The target is a YopX protein domain-containing protein.

Target sequence: MGVRRSDYLIIGYDIGYDQYHPDKYDEFEELNEIKEEGKLTYLIDFMNGEYFFVGEIIKCDEEGINGFGTVCLEEHSYEFIDSRMRVKRYIKEKFGMKNVLPRLYLINHFS

Starting nanobody, with residues numbered sequentially rather than by an antibody scheme: QVQLVESGGGLVQPGRSLRLSCAASGYTRVIGYMAWYRQAPGKQRELVASIIANGRTYYADSVKGRFTISRDNGKNTVYLQMNSLKPEDTAVYYCNVEVRRYWGQGTQVTVSS

Here is the predicted structure of the unmutated complex.
Amino acid sequence: MGVRRSDYLIIGYDIGYDQYHPDKYDEFEELNEIKEEGKLTYLIDFMNGEYFFVGEIIKCDEEGINGFGTVCLEEHSYEFIDSRMRVKRYIKEKFGMKNVLPRLYLINHFS
Amino acid sequence: QVQLVESGGGLVQPGRSLRLSCAASGYTRVIGYMAWYRQAPGKQRELVASIIANGRTYYADSVKGRFTISRDNGKNTVYLQMNSLKPEDTAVYYCNVEVRRYWGQGTQVTVSS
């Protein structure tokens, strides 16, 4: 009996697992189900309760089947800056958190 | 194919206890999120309790102190121990796996004198 590992490269921010409220699941369900490149998503640590990432997916490899290949990112490109600003704005509007700094994360997500 | 089978529902008097079980099949891995929901006649389905793989739990205010959720990761089975039952707990109880993705058929719990 093992765990499923899926890998994500995102521009995002860990707002903390405690921001997940199970009694308000309808507020989280839509994004929690989205796992597509270019889309905003939630990555919630239901194994250990250690993180709740909000971010835009750059690459994803569900169940670790395909890999990412070579990925080249310029952190100061317009695309990166725009993604960071969209995520920052979303977090402020949805969660009331100001002055967050979304960053590039490679996440080994176990589920 | 994922299948969830609830059991343990029934008719009981107020103040008594019931224990619900839900076995998930079709998984070859530990399930991260498991939960119990309920739906009373004329009302929306509501979360009762949830539990993640490391055992961390969450409870609706209406059941705190009376209900206990637990799980057996080796069997991918989730339990709901319901103590001090009230008529207000009358509902169909549903097992949920992977946040609203997979649902059981529901088991009726009726608390009535």
């Amino acid at each position: 009996m093992g765990v499923r590992r899926s890998d994500y490269l995102i521009i995002g921010y860990d707002i903390g697992y405690d921001q997940y409220h199970p009694d308000k699941y309808d507020e989280f369900e839509e994004l929690n189900e989205i796992k597509e490149e270019g889309k905003l998503t939630y990555l919630i640590d239901f194994m250990n309760g250690e993180y709740f990432f909000v971010g835009e997916i750059i690459k994803c490899d569900e169940e670790g089947i395909n890999g990412f290949g070579t990925v080249c990112l310029e952190e100061h490109s317009y695309e990166f800056i725009d993604s960071r600003m969209r995520v920052k704005r979303y977090i402020k509007e949805k969660f009331g958190m100001k002055n967050v700094l979304p960053r590039l994360y490679l996440i080994n997500h176990f589920s | 194919q994922v299948q969830l089978v609830e059991s343990g529902g029934g008719l009981v008097q107020p103040g008594r206890s019931l224990r619900l079980s839900c076995a998930a099949s079709g998984y070859t891995r530990v399930i991260g999120y498991m939960a119990w929901y309920r739906q009373a006649p004329g009302k929306q389905r509501e979360l009762v309790a949830s539990i993640i793989a490391n055992g961390r739990t969450y409870y609706a205010d209406s059941v705190k102190g009376r209900f206990t959720i637990s799980r057996d990761n080796g069997k991918n089975t989730v339990y709901l121990q319901m103590n001090s039952l009230k008529p207000e707990d009358t509902a169909v109880y549903y097992c949920n796996v992977e946040v609203r993705r997979y649902w059981g058929q529901g088991t009726q719990v009726t608390v009535s004198s």

All structures and binding effects described here are computed, and none comes from a measurement.

The first mutant is R29G+A53L+Y58F, made on the starting nanobody, which is the initial template (the best design so far). In CDR1, R29 lies against target V3, R4 and S111. In CDR2, A53 touches target M47 and forms a backbone hydrogen bond with target F46, while Y58 rests on target P22 and D23 and hydrogen-bonds to the latter. With these mutations installed, the nanobody is predicted to be an inferior binder. It cannot be placed reliably on the target. Losing the arginine side chain, losing the tyrosine hydroxyl or enlarging residue 53 could each be responsible.

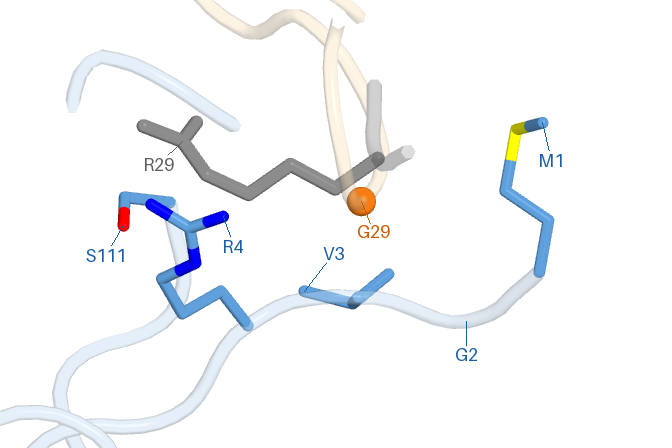
R29G beside target M1 to R4 and S111, with the old side chain gray, the new one orange and target residues blue. Here and below, any dashes link polar atoms that lie close in one sampled model; the discussion ignores those that don't recur across predictions.

R100L alters CDR3, where R100 lies along target E29 and forms a salt bridge with it. Following this mutation, the nanobody is expected to bind more weakly. Its position on the target is uncertain. Leucine offers no charge or hydrogen bond to this acidic helical surface, which probably explains the loss.

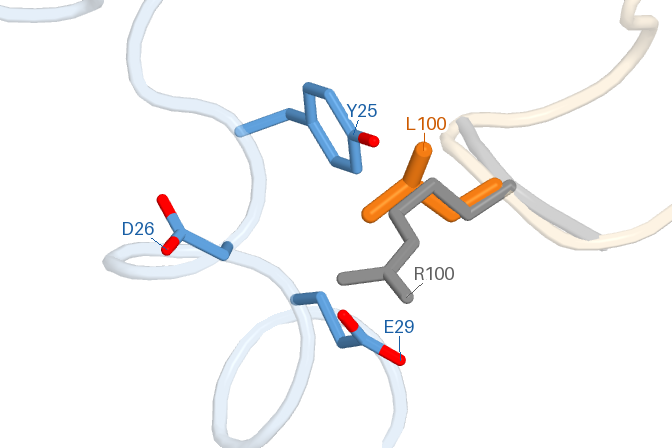
R100L, overlaid on the template's pose, near target Y25, D26 and E29.

A53V+R56D+Y58H changes CDR2 alone. A53 adjoins target F46 and M47, R56 rests on target Y17 and pairs with target D18, and Y58 covers target P22 and D23. Predicted binding after these mutations is greatly reduced, and no dependable complex emerges. An aspartate at 56 would face the like charge of target D18, a plausible penalty, but its effect cannot be separated from the others.

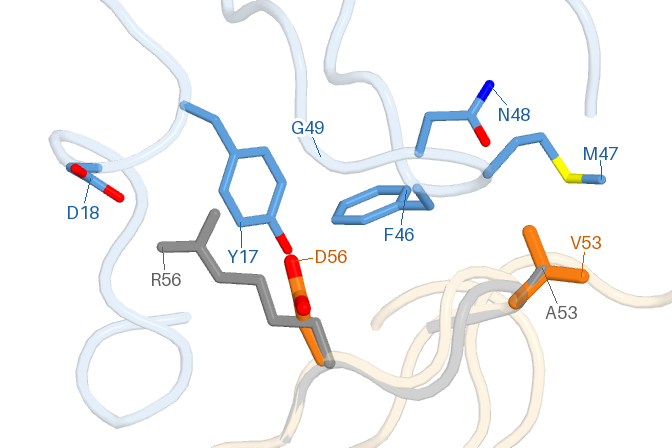
A53V and R56D, overlaid on the template's pose, with target Y17, D18 and F46 to G49.

R29K exchanges one basic residue for another. The original arginine touches target V3 and S111 and lies against the similarly charged target R4. Modelled binding strength for this mutant is lower than for the template, and its binding geometry is unresolved. Since the charge is preserved, shape may matter here: lysine lacks the broad, flat end of arginine.

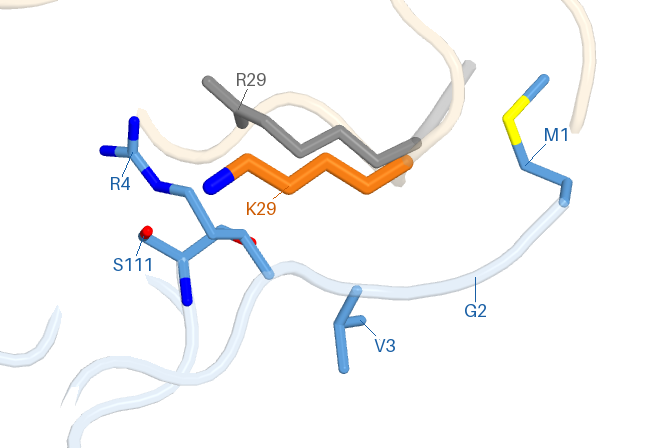
R29K, overlaid on the template's pose, near target M1 to R4 and S111.

A53L is next tested alone, at the alanine that touches target M47 and bonds to the backbone of target F46. With leucine installed, the nanobody is predicted to be an equivalent binder. L53 keeps both interactions. Elsewhere, binder R29 gains contact with target G2 and binder V30 with target V3, while binder R101 approaches the like charge of target R4. Leucine apparently fits without adding much, so the first mutant's loss probably involves R29G or Y58F. The template is unchanged.

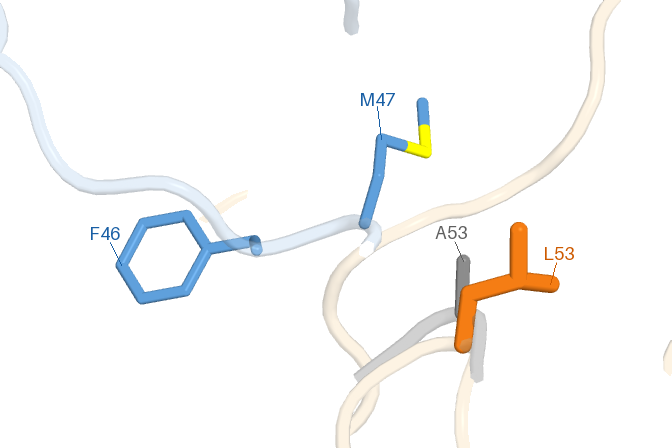
A53L beside target F46 and M47.

A53I puts the isomer of leucine at the same site, in place of the alanine beside target F46 and M47. Following this mutation, the nanobody is expected to bind far more weakly. No reliable pose is found. Isoleucine branches at the β-carbon, so its bulk lies next to the main chain and may obstruct the backbone hydrogen bond. Valine, present in the much weaker A53V+R56D+Y58H, branches in the same way, whereas leucine branches farther out.

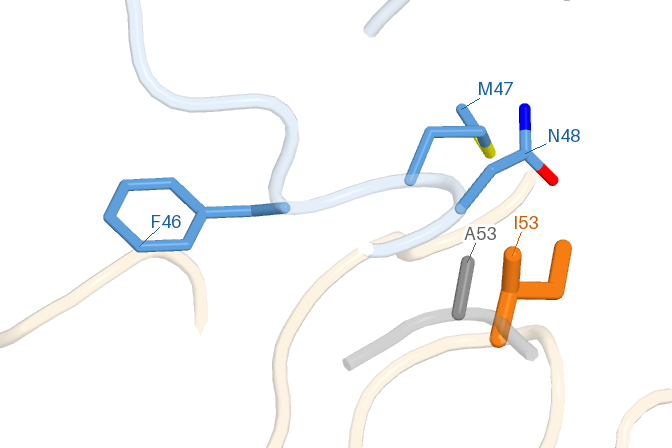
A53I beside target F46, M47 and N48.

R56F replaces the CDR2 arginine that contacts target Y17 and forms a salt bridge with target D18. Computed binding after this mutation is sharply reduced, and the nanobody has no well-defined placement. A phenyl ring could in principle stack on a tyrosine, but it cannot pair with an aspartate. Together with the earlier mutant containing R56D, this suggests that the site favors a long, positive side chain.

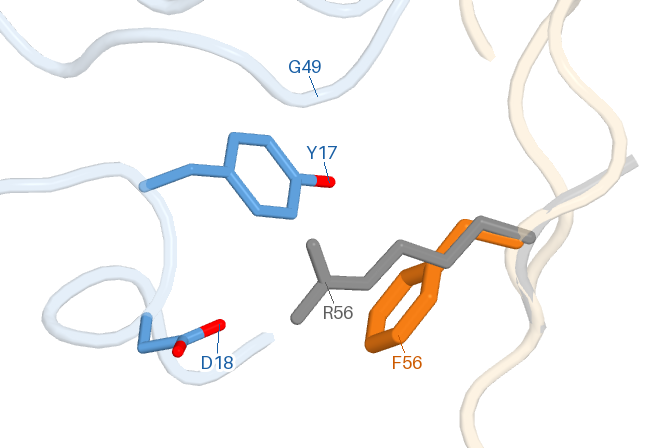
R56F, overlaid on the template's pose, near target Y17, D18 and G49.

N54H+V99W+R100H spans CDR2 and CDR3. N54 lies against target N48 and hydrogen-bonds to the backbone of target M47 and N48. V99 touches target F46, and R100 pairs with target E29. Predicted binding strength for this mutant is far lower than for the template. Without a trustworthy pose, the cause remains open. Histidine may not reproduce the asparagine's bonding or the arginine's charge, and tryptophan may be too large.

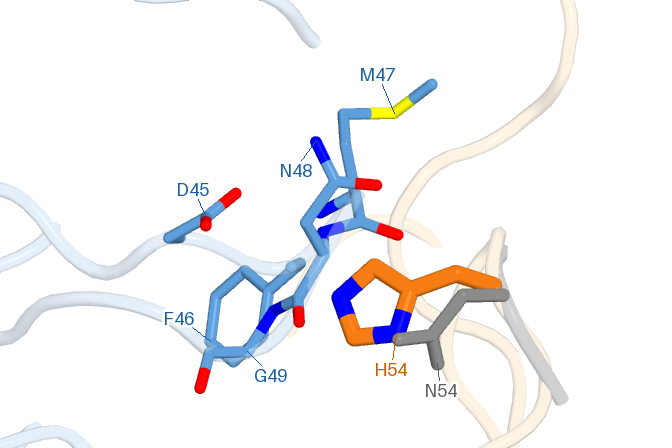
N54H, overlaid on the template's pose, beside target D45 to G49.

T28S+R29Q+V30F changes the part of CDR1 facing the target's N-terminus. T28 grazes target M1 and G2, and R29 contacts target V3, R4 and S111. V30 touches target M1 and M47 and forms a backbone hydrogen bond with target G2. With these mutations installed, the nanobody is predicted to be an inferior binder.

S28 only brushes target M1, and Q29 lies against target R4 and hydrogen-bonds to it. F30 touches target V3 and M47, but the bond to target G2 is gone. The large ring may displace the backbone, at a cost that the new hydrogen bond does not repay, although no mutation here is tested separately.

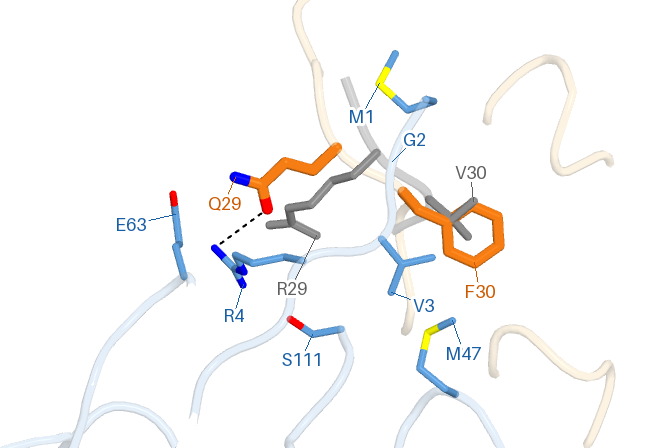
V30F and R29Q with target M1 to R4, M47, E63 and S111.

R100Y returns to the CDR3 arginine that pairs with target E29. Following this mutation, the nanobody is expected to bind more weakly, and its pose is uncertain. Tyrosine can donate a hydrogen bond, but a neutral hydroxyl appears to be a poor substitute for a positive charge.

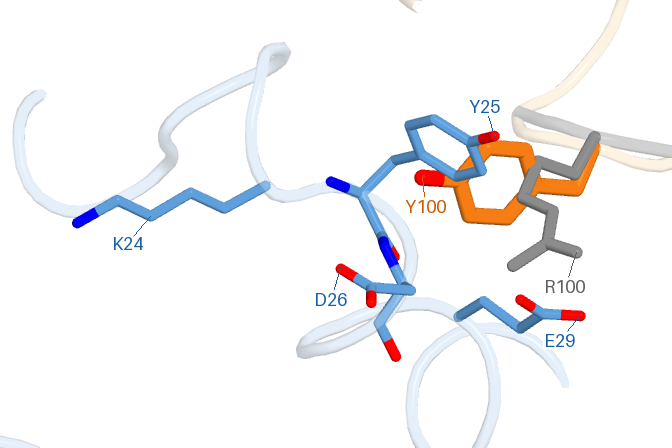
R100Y, overlaid on the template's pose, near target K24, Y25, D26 and E29.

V30T replaces the CDR1 valine that touches target M1 and M47 and bonds to the backbone of target G2. Predicted binding after this mutation is reduced, with no dependable placement of the nanobody. Threonine has nearly the shape of valine but carries a hydroxyl in place of a methyl group. That polarity may be unwelcome between the methionines, at least as the loop sits in this template.

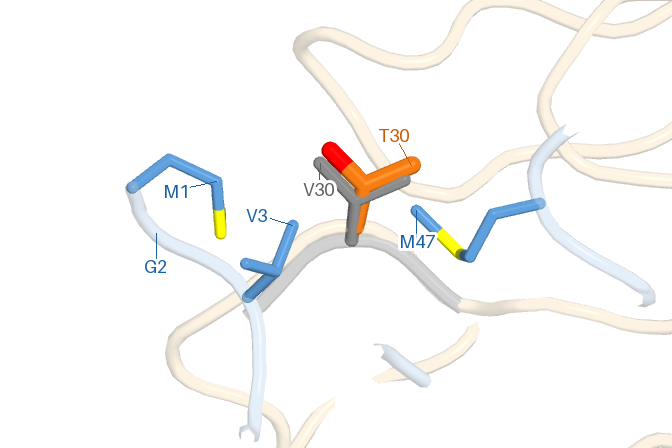
V30T, overlaid on the template's pose, near target M1, G2, V3 and M47.

G32L adds a side chain to a CDR1 glycine that makes only slight contact with target F46 and M47. Modelled binding strength for this mutant is far lower than for the template, and no reliable complex forms. Slight contact need not mean spare room. Leucine may collide with the target loop, or CDR1 may need a backbone conformation that glycine adopts more easily.

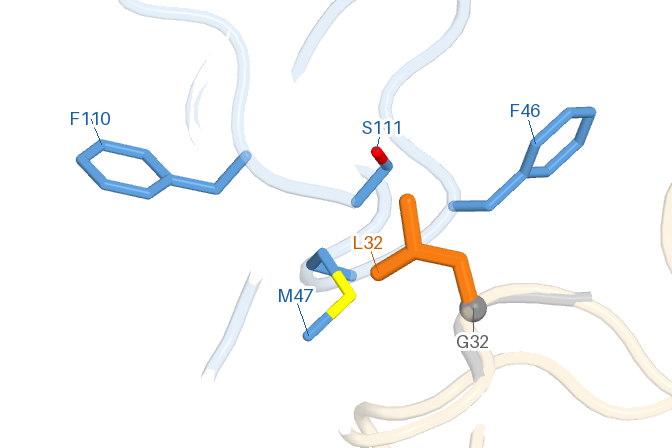
G32L with target F46, M47, F110 and S111.

R100F places a phenyl ring where the arginine forms its salt bridge with target E29. With this mutation installed, the nanobody is predicted to be an inferior binder. Its placement is again unresolved. Leucine, tyrosine and phenylalanine differ in shape yet all lower predicted binding, which points to the missing charge as the common cause.

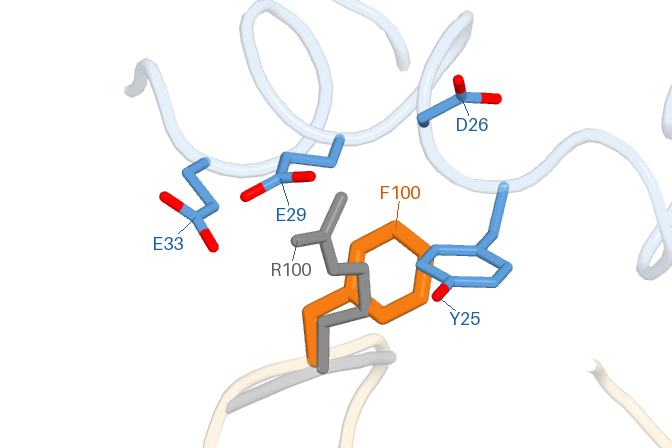
R100F, overlaid on the template's pose, near target Y25, D26, E29 and E33.

Y33R changes a CDR1 tyrosine that rests on target F46. Following this mutation, the nanobody is expected to bind more strongly. R33 keeps that contact and adds a hydrogen bond to target Y20 and a salt bridge with target D26. Arginine seems to suit this boundary between aromatic and acidic surfaces, since it can lie along a ring while its charged end reaches polar partners. Y33R becomes the template.

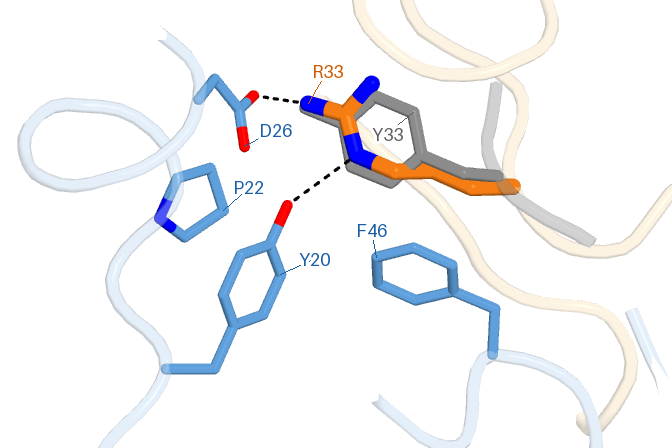
Y33R with target Y20, P22, D26 and F46.

V99P alters the CDR3 valine, which in the new template touches target D26 and F46. Predicted binding after this mutation is greatly improved. P99 itself only skims target Y25 and E29. Meanwhile, binder R33 gains contact with target Y25, and binder Y58 loses its hydrogen bond to target D23. These contacts do not readily explain so large a gain. Proline may hold the short CDR3 in a favorable shape or leave R33 more room. The template now carries Y33R+V99P.

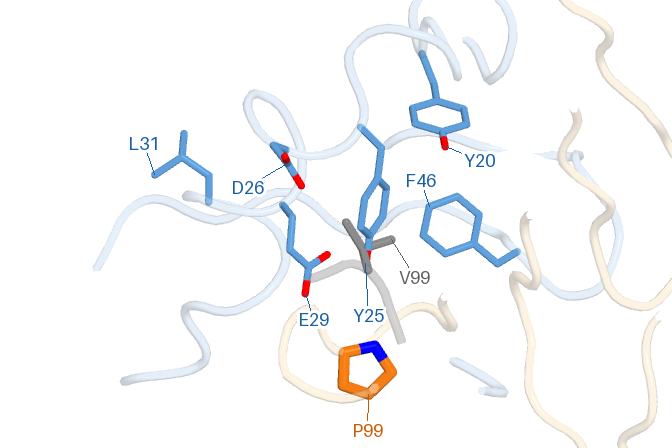
V99P with target Y20, Y25, D26, E29, L31 and F46.

R29Y+V30T+T57A changes CDR1 and CDR2. In this template, R29 contacts target G2, V3 and R4 and forms a salt bridge with target E63. V30 touches target M1 and V3 and bonds to the backbone of target G2, while T57 has no consistent target contact. Computed binding strength for this mutant is higher than for the template.

Y29 gives up the salt bridge and lies against target V3 and R4, where a flat, neutral ring would avoid charge repulsion. T30 keeps the backbone bond and touches target M47, and A57 stays clear of the target. Binder E98 gains contact with target F46, while binder N76 loses contact with target M1. No single mutation can be credited. V30T alone was unfavorable in the starting nanobody, so either its effect depends on its surroundings or the other mutations outweigh it. All three are kept.

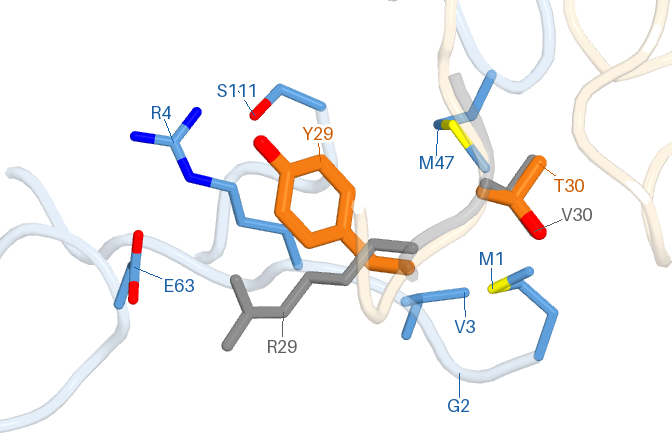
R29Y and V30T with target M1 to R4, M47, E63 and S111.

The best design overall is therefore R29Y+V30T+Y33R+T57A+V99P. It is predicted to bind far more strongly than the starting nanobody, and its interface is modelled with confidence.

Final sequence: QVQLVESGGGLVQPGRSLRLSCAASGYTYTIGRMAWYRQAPGKQRELVASIIANGRAYYADSVKGRFTISRDNGKNTVYLQMNSLKPEDTAVYYCNVEPRRYWGQGTQVTVSS

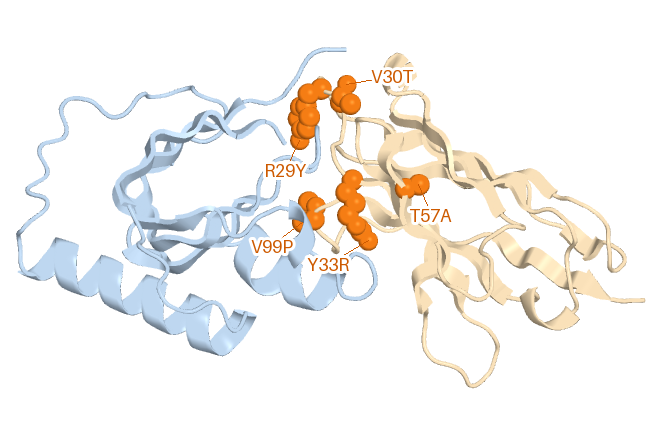
The final complex, with the target pale blue, the binder pale orange and the side chains that differ from the start shown as orange spheres.

The predictions favor a binder that closely surrounds the target loop from F46 to N48. Binder R33, I52, A53 and E98 all contact target F46, while binder A53 and N54 hydrogen-bond to the loop's backbone. Position 53 accepts alanine or leucine, but β-branching there is best avoided, as is bulk in place of G32.

Toward the target's acidic helices, the predictions favor arginine at binder positions 33, 56 and 100, and disfavor the hydrophobic or aromatic alternatives tried. The final model shows no salt bridges for these arginines, so their length, hydrogen bonding and general attraction to an acidic surface may matter more than any fixed pairing. R33 bonds to target Y20 and touches target Y25, R56 rests on target Y17, and R100 lies along target E29 and bonds to the backbone of target D26. Proline is strongly favored over valine at binder position 99, at least alongside R33.

At the edges, binder Y58 and framework residue L47 cover target P22 and D23. The target's N-terminus appears to prefer a flat side chain at binder position 29, rather than lysine, and a compact residue at 30 that preserves the backbone hydrogen bond to target G2.